# Fitting a nanobody to a Bacillaceae phage tail protein

This site on a phage tail protein from Bacillaceae posed a problem of mixed chemistry. Its strands exposed aromatic and aliphatic side chains, while its loops presented threonine, histidine and lysine among further aromatic rings. A binder had to cover the greasy surface without stranding polar groups away from water or a hydrogen-bonding partner.

Target sequence: MIEGRKYLHNTTSFLIYNAGDTQVDPRHMPLRITFTGASENLKIKNKTTKEEWIYTGTTTDTDIIVIDQVRSTKNSLSIVRDTNKELITLNSGFNDFEITGATGAFSISFDFRFYYL

Starting nanobody (VHH): EVQLVESGGGLVQPGGSLRLSCTTSTSLSRLLAVGWYRQAPGKQRELVASILYDGRTIYADSMKGRFTISRDNARNTVFLEMNNLTTEDTAVYYCNAMKLISRAEVYDYWGQGTQVTVSS

This is the structural model for those sequences.
């Protein structure tokens, strides 16, 4: 059974719960992470898996970063060359996240599905 | 809907201790996690500690050893014991609850916050 979910946070640390029985792997499963807000050297880290995505550029408070599976964009233009190219997965259960590099108010959302065996 | 009521904040001297309480309007057994976040002046809100449905606890690295999260399921209450407080712990502390609404959705609920001020 496949169900889509969106998680929205405006905190620098938070939990993402994958209620499914299966790890969400963006190499072959839908996972979209959307960040809006001003930043410099933005890092999104899943502390549970120890994976981190890092963007070496900057964003303004109206820029939109989208990490959609293996693609990373800012305002619909690829920024993959300015990232460490690491992918974020979501383990079944709780995933402990940390955001660094935001310089003002921001939001981050996760859009993925729960997969049950 | 889940309502969260925080209490126990206040003014304390450096080196002092406080215990925060968060009472939930529903049984703790129906929640994935209940925890504490804080927001200091001029800073972003951050996770302090969370207690999960299975009793496991998560602490922010900077709080390890000084803060303890616990729960009383009979009273639908989660506690944060804060020890050896410093001025850097001054913040509004918010209770947060995560609830699995169905096999499909997780919702976050927030309290109004309680002020903790550490000053001499």
């Amino acid at each position: 059974m496949i169900e889509g979910r969106k998680y929205l946070h405006n905190t620098t640390s938070f939990l993402i719960y994958n209620a499914g029985d299966t790890q969400v792997d963006p190499r072959h499963m839908p996972l979209r992470i959307t960040f809006t807000g001003a930043s410099e050297n933005l890092k999104i880290k899943n502390k549970t898996t120890k994976e981190e995505w890092i963007y070496t550029g900057t964003t303004t408070d109206t820029d939109i970063i989208v990490i959609d599976q293996v693609r990373s964009t800012k305002n619909s233009l690829s920024i993959v060359r300015d990232t460490n190219k690491e992918l974020i997965t979501l383990n079944s259960g709780f995933n402990d996240f940390e955001i660094t590099g935001a310089t003002g108010a921001f939001s981050i959302s996760f859009d993925f599905r729960f997969y049950y065996l | 809907e889940v309502q969260l009521v925080e209490s126990g904040g206040g003014l304390v001297q450096p080196g002092g201790s406080l215990r925060l309480s968060c009472t939930t309007s529903t049984s703790l057994s129906r929640l994935l996690a209940v925890g504490w976040y804080r927001q200091a002046p001029g800073k972003q809100r951050e996770l302090v500690a969370s207690i999960l449905y299975d009793g496991r606890t998560i602490y922010a690295d900077s709080m390890k050893g000084r803060f303890t999260i616990s729960r009383d399921n009979a009273r639908n209450t989660v506690f944060l014991e804060m020890n050896n407080l410093t001025t850097e712990d001054t913040a509004v502390y918010y209770c947060n609850a995560m609830k699995l609404i169905s096999r499909a959705e997780v919702y976050d609920y927030w309290g109004q916050g309680t002020q903790v001020t550490v000053s001499s």

All structures and effects on binding were computational predictions, and none was measured. Each candidate was built on the template, meaning the best design so far, and compared with it. Residues are numbered sequentially along each chain rather than by an antibody scheme, and all replacements were in the binder.

## 1. I58→V and R103→H

The variant with I58→V and R103→H was predicted to keep roughly the affinity of the template, and was not adopted. In CDR3, R103 had rested against target Y116 and hydrogen-bonded to it through the binder's backbone. Histidine lay against target I2 instead, which may have compensated. In CDR2, the shorter valine still grazed target D96 but no longer reached L15.

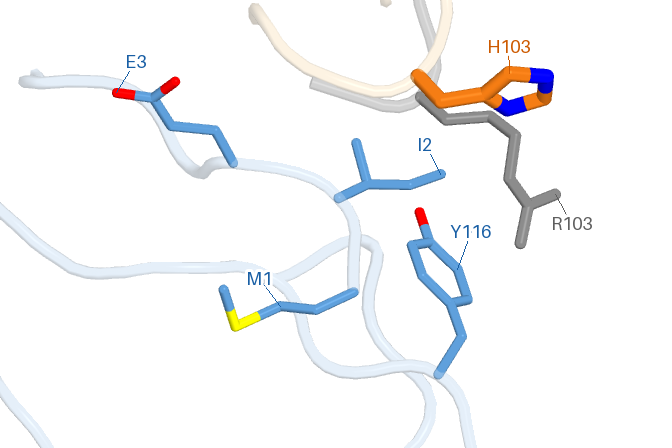
R103→H with target M1, I2, E3 and Y116, showing the old side chain in gray, the new one in orange and the target's residues in blue. Each close-up shows one of several predicted models, with close polar atoms joined by dashes; some don't hold up in repeat predictions, and the text doesn't count them.

## 2. L32→Y

With L32→Y, the modelled association deteriorated sharply. In CDR1, L32 had nestled against the rings of target Y17 and F94. The candidate could not be placed reliably on the target, so its contacts were unknown. Tyrosine's long, rigid ring was probably too large for a space that suited an aliphatic side chain.

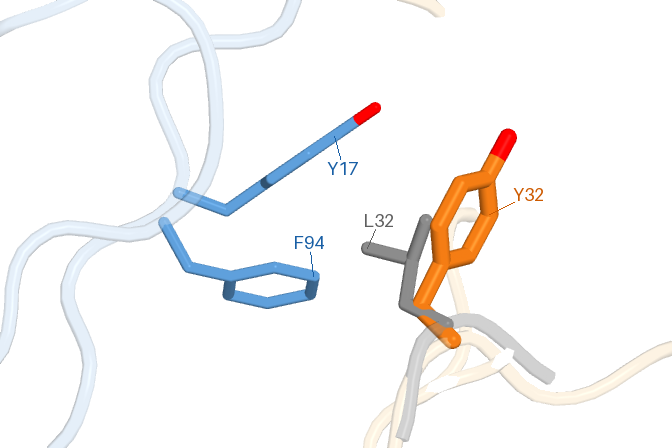
L32→Y with target Y17 and F94.

## 3. Y53→N, M98→S and V106→A

The expected effect of Y53→N, M98→S and V106→A on affinity was strongly detrimental. Y53 in CDR2 had covered target F94, while in CDR3, M98 had met target L15 and F94, and V106 target Y7 and Y17. No dependable complex emerged. Every replacement was smaller and two were distinctly polar, so lost hydrophobic burial was a likely cause, although no single change could be blamed.

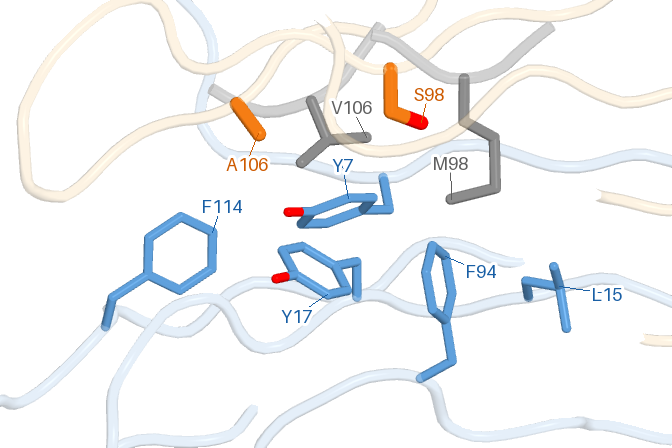
V106→A and M98→S with target Y7, L15, Y17, F94 and F114.

## 4. A104→P and E105→S

The prediction was that A104→P and E105→S weakened binding. In CDR3, the backbone of A104 had hydrogen-bonded to target R5, and E105 had lain against the same arginine. The new binding geometry was uncertain. Proline restricts the backbone and lacks an amide hydrogen, while serine gives up glutamate's reach and negative charge, so either could have unsettled this stretch.

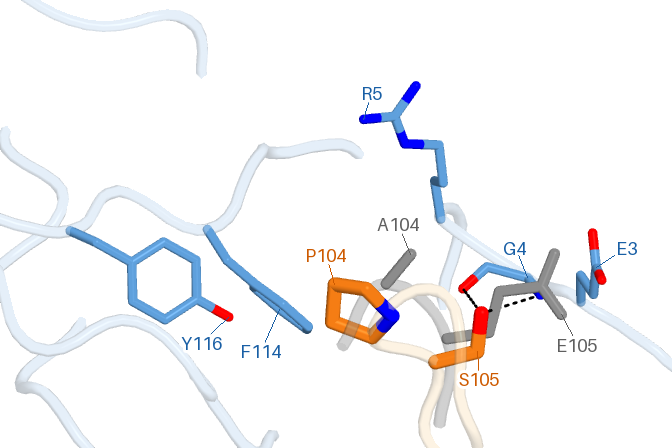
A104→P and E105→S with target E3, G4, R5, F114 and Y116.

## 5. L32→I, S50→T and I58→L

The variant with L32→I, S50→T and I58→L was computed to bind about as well as the template. I32 preserved the contacts with target Y17 and F94. In CDR2, T50 skimmed target L15 as serine had, and L58 settled more fully against it. These positions apparently tolerated conservative changes, but the starting design remained the template.

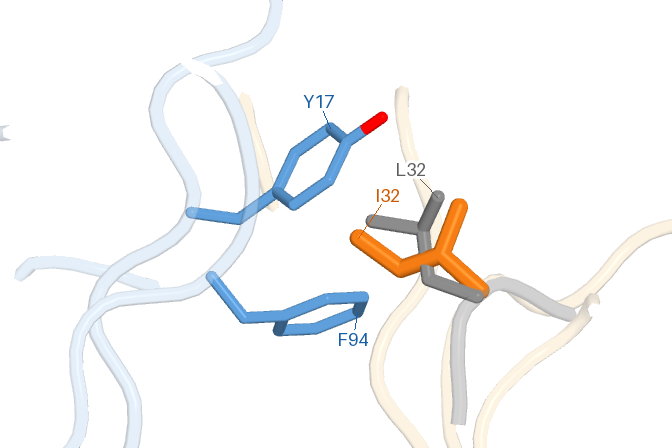
L32→I with target Y17 and F94.

## 6. A33→I, A104→K and E105→D

With A33→I, A104→K and E105→D, the predicted association became much poorer. A33 in CDR1 had sat against target F94, and binder residues 104 and 105 against target R5. Isoleucine may have crowded the phenylalanine, or lysine may have been repelled by the arginine. Without a trustworthy model of the complex, both ideas remained conjecture.

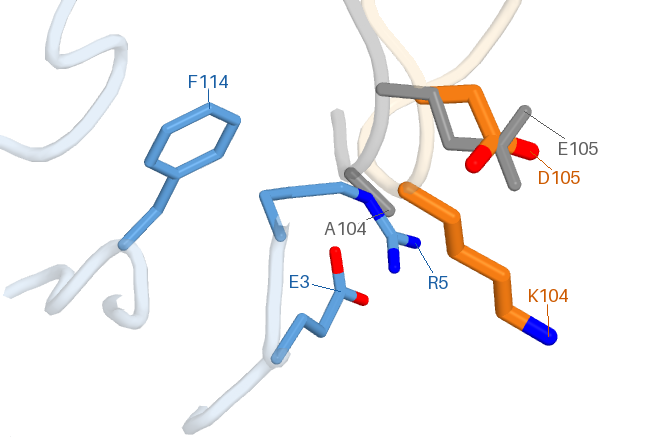
A104→K and E105→D, laid onto the template's pose, with target E3, R5 and F114.

## 7. V106→W and Y107→Q

The computed effect of V106→W and Y107→Q on affinity was beneficial, and this candidate became the template. Valine had reached target Y7 and Y17. Tryptophan kept both, extended to target I16 and F114, and hydrogen-bonded to the backbone of Y17, while its own backbone bonded to Y7. Binder E105 lost its contact with target R5.

Binder position 107 had no lasting contact before or after. The indole, a broad nonpolar ring with a hydrogen-bond donor, was therefore the likelier source of the gain, though it was not tested alone.

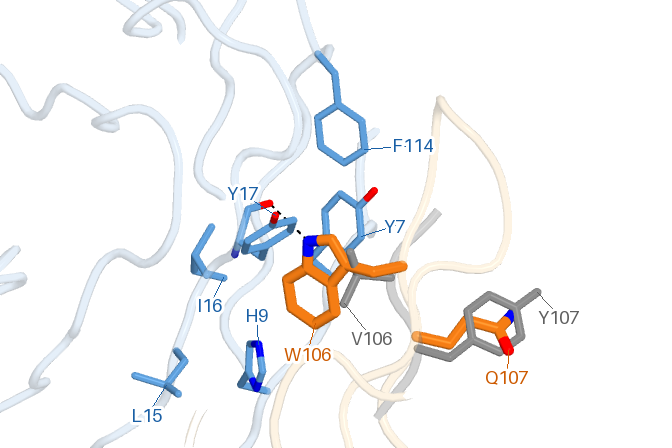
V106→W and Y107→Q with target Y7, H9, L15, I16, Y17 and F114.

## 8. L32→I, Y53→R and I58→F

The expectation was that L32→I, Y53→R and I58→F greatly weakened binding. The original residues had between them covered target Y17, F94 and L15, and the candidate found no convincing orientation. Since I32 had been tolerated in candidate 5, suspicion fell on the charged arginine beside target F94 or the bulky phenylalanine beside target L15.

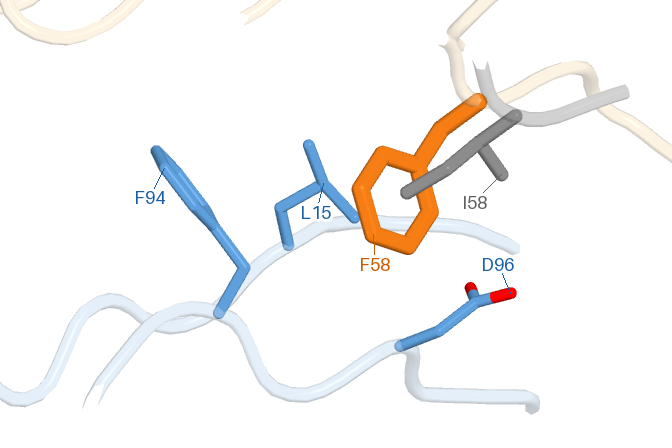
I58→F with target L15, F94 and D96.

## 9. A33→Y, A104→L and D108→N

The variant with A33→Y, A104→L and D108→N was predicted to lose much of its affinity. In the template, A104 had only brushed target Y7 and F114, and D108 target H9, whereas A33 had pressed against target F94. The new contacts could not be established. As in candidate 6, both alanines had grown, suggesting limited room at one or both positions.

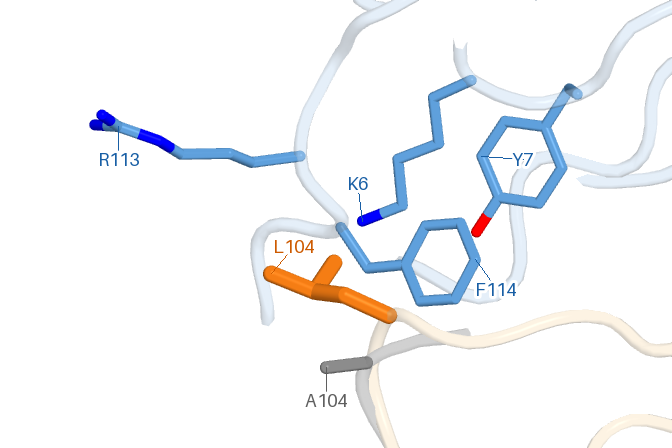
A104→L, laid onto the template's pose, with target K6, Y7, R113 and F114.

## 10. Y53→S and A104→G

With Y53→S and A104→G, the computed association fell off steeply. Serine removed the ring that had leaned on target F94, and glycine removed a methyl group from a residue in light contact with target Y7 and F114. The binder's placement became unreliable. Lost aromatic packing would fit candidates 3 and 8 as well, but a floppier CDR3 could also have contributed.

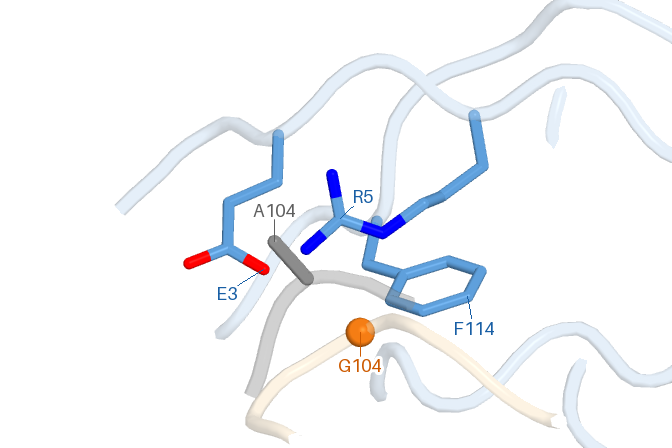
A104→G with target E3, R5 and F114.

## 11. L100→D, R103→S and D108→E

The predicted effect of L100→D, R103→S and D108→E on affinity was severely detrimental. D100 gave up leucine's faint contacts with target A19 and F114. S103 retained the backbone hydrogen bond to target Y116 but not the packing, and E108 merely grazed target H9 and L15. Elsewhere, binder L47 gained contact with target L15, while W106 parted from target F114. Thinner CDR3 packing and a new charge near nonpolar surface were plausible causes.

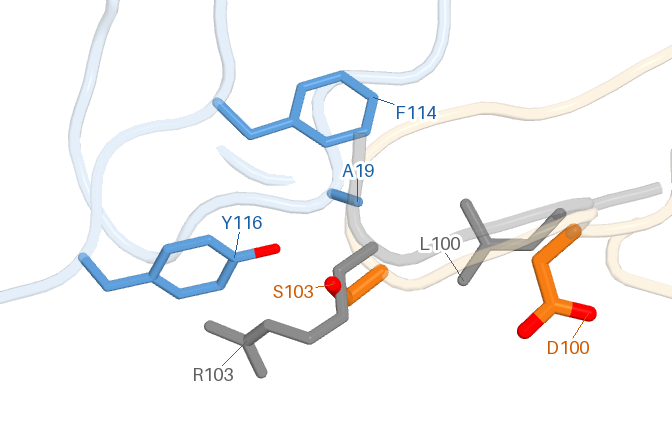
R103→S and L100→D with target A19, F114 and Y116.

## 12. L52→R

The modelling suggested that L52→R weakened binding. Leucine and arginine both lay against target F94 from this CDR2 position, so the contacts alone did not explain the loss. One possibility was the cost of drawing a charged group partly out of water beside a hydrophobic patch.

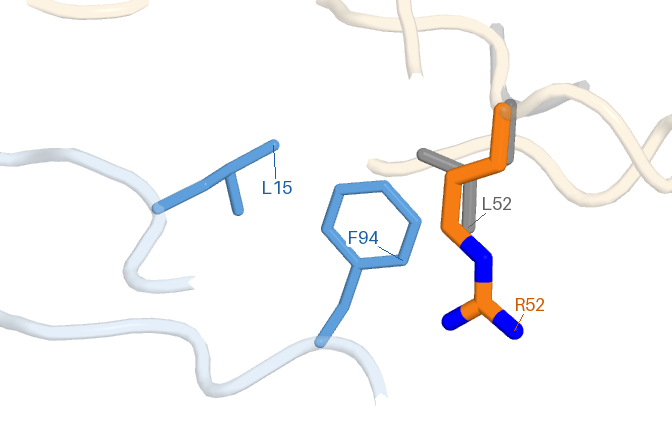
L52→R with target L15 and F94.

## 13. D108→Q

The D108→Q variant was expected to gain affinity, and it became the template. Aspartate had made only glancing contact with target H9, whereas glutamine hydrogen-bonded to it. As the sole change, this replacement earned the credit. Extra reach combined with a neutral amide probably suited the histidine, since the similarly long glutamate had formed no such bond in candidate 11, albeit amid other changes.

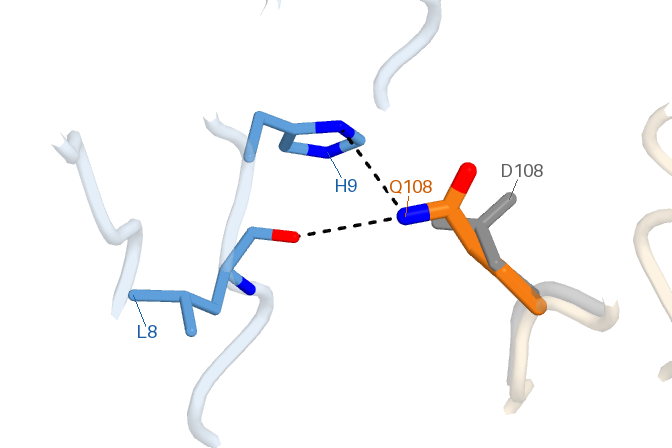
D108→Q with target L8 and H9.

## 14. L32→I, Y53→F and R56→S

With L32→I, Y53→F and R56→S, the modelled association improved, and all three entered the template. In the preceding template, L32 had engaged target Y17 and Y53 target F94. Now I32 and F53 each met both rings. In CDR2, S56 dropped arginine's marginal contact with target F94. Removing a hydroxyl and a charge while keeping the aromatic ring may have made a snugger nonpolar cluster, but the contributions could not be separated.

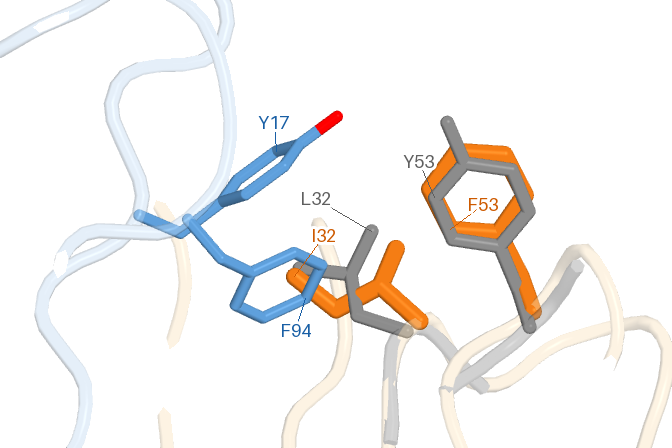
L32→I and Y53→F with target Y17 and F94.

## 15. I58→N and W106→Q

The prediction was that I58→N and W106→Q weakened binding drastically. I58 had rested on target L15, and W106 had spanned target Y7, I16, Y17 and F114. With polar amides in their place, no credible bound arrangement was found. Glutamine could in principle donate a hydrogen bond as tryptophan had, so lost nonpolar surface at either position seemed the better explanation.

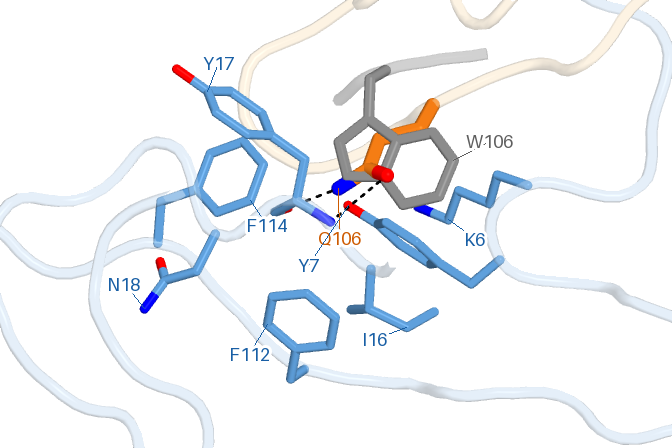
W106→Q with target residues including Y7, I16, Y17 and F114.

## 16. A33→L, I58→F and R103→A

The expected effect of A33→L, I58→F and R103→A on affinity was highly detrimental. The replacements added bulk beside target F94 and L15 and removed the long side chain that had lain along target Y116. The resulting complex was too uncertain to interpret. Crowding would agree with earlier losses involving a larger residue 33 or F58, although neither change was ever isolated.

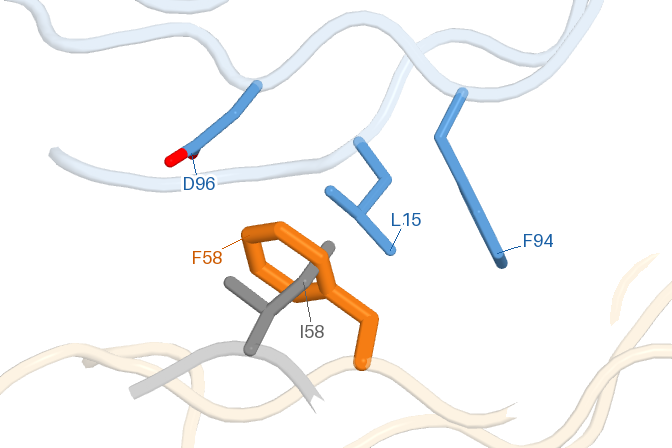
I58→F with target L15, F94 and D96.

## The final design

Candidate 14 was the best overall, with a confidently modelled interface and far better predicted binding than the start. It carried L32→I, Y53→F, R56→S, V106→W, Y107→Q and D108→Q.

Final sequence: EVQLVESGGGLVQPGGSLRLSCTTSTSLSRLIAVGWYRQAPGKQRELVASILFDGSTIYADSMKGRFTISRDNARNTVFLEMNNLTTEDTAVYYCNAMKLISRAEWQQYWGQGTQVTVSS

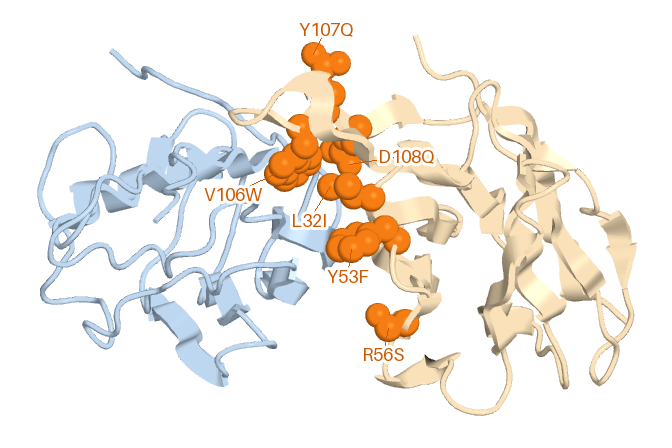
The whole final complex, with the target in pale blue, the binder in pale orange and the side chains that differ from the start as orange spheres.

## What this target wanted from a binder

The predictions favored close nonpolar cover over target L15, Y17 and F94. That meant medium aliphatic side chains at binder positions 32, 52 and 58, a small alanine at 33 and an aromatic ring at 53, supported by M98 and L100. In CDR3, they also favored tryptophan at 106 among the target's rings, glutamine at 108 to bond with target H9, and a long side chain at 103 against target Y116, though histidine there was tolerated.

The unedited framework supplied further contacts whose requirements went untested. Binder Y37, Q44, R45, L47 and W110 lined target T11 to S13, partly through backbone hydrogen bonds, and binder D61 formed a salt bridge with target K47.

The clearest things to avoid were tyrosine at binder position 32 and arginine at 52, each unfavorable alone. On the weaker evidence of combined replacements, the predictions also disfavored enlarging A33, putting phenylalanine at 58, replacing A104, and trading the binder's hydrophobic contact residues for small, polar or charged ones.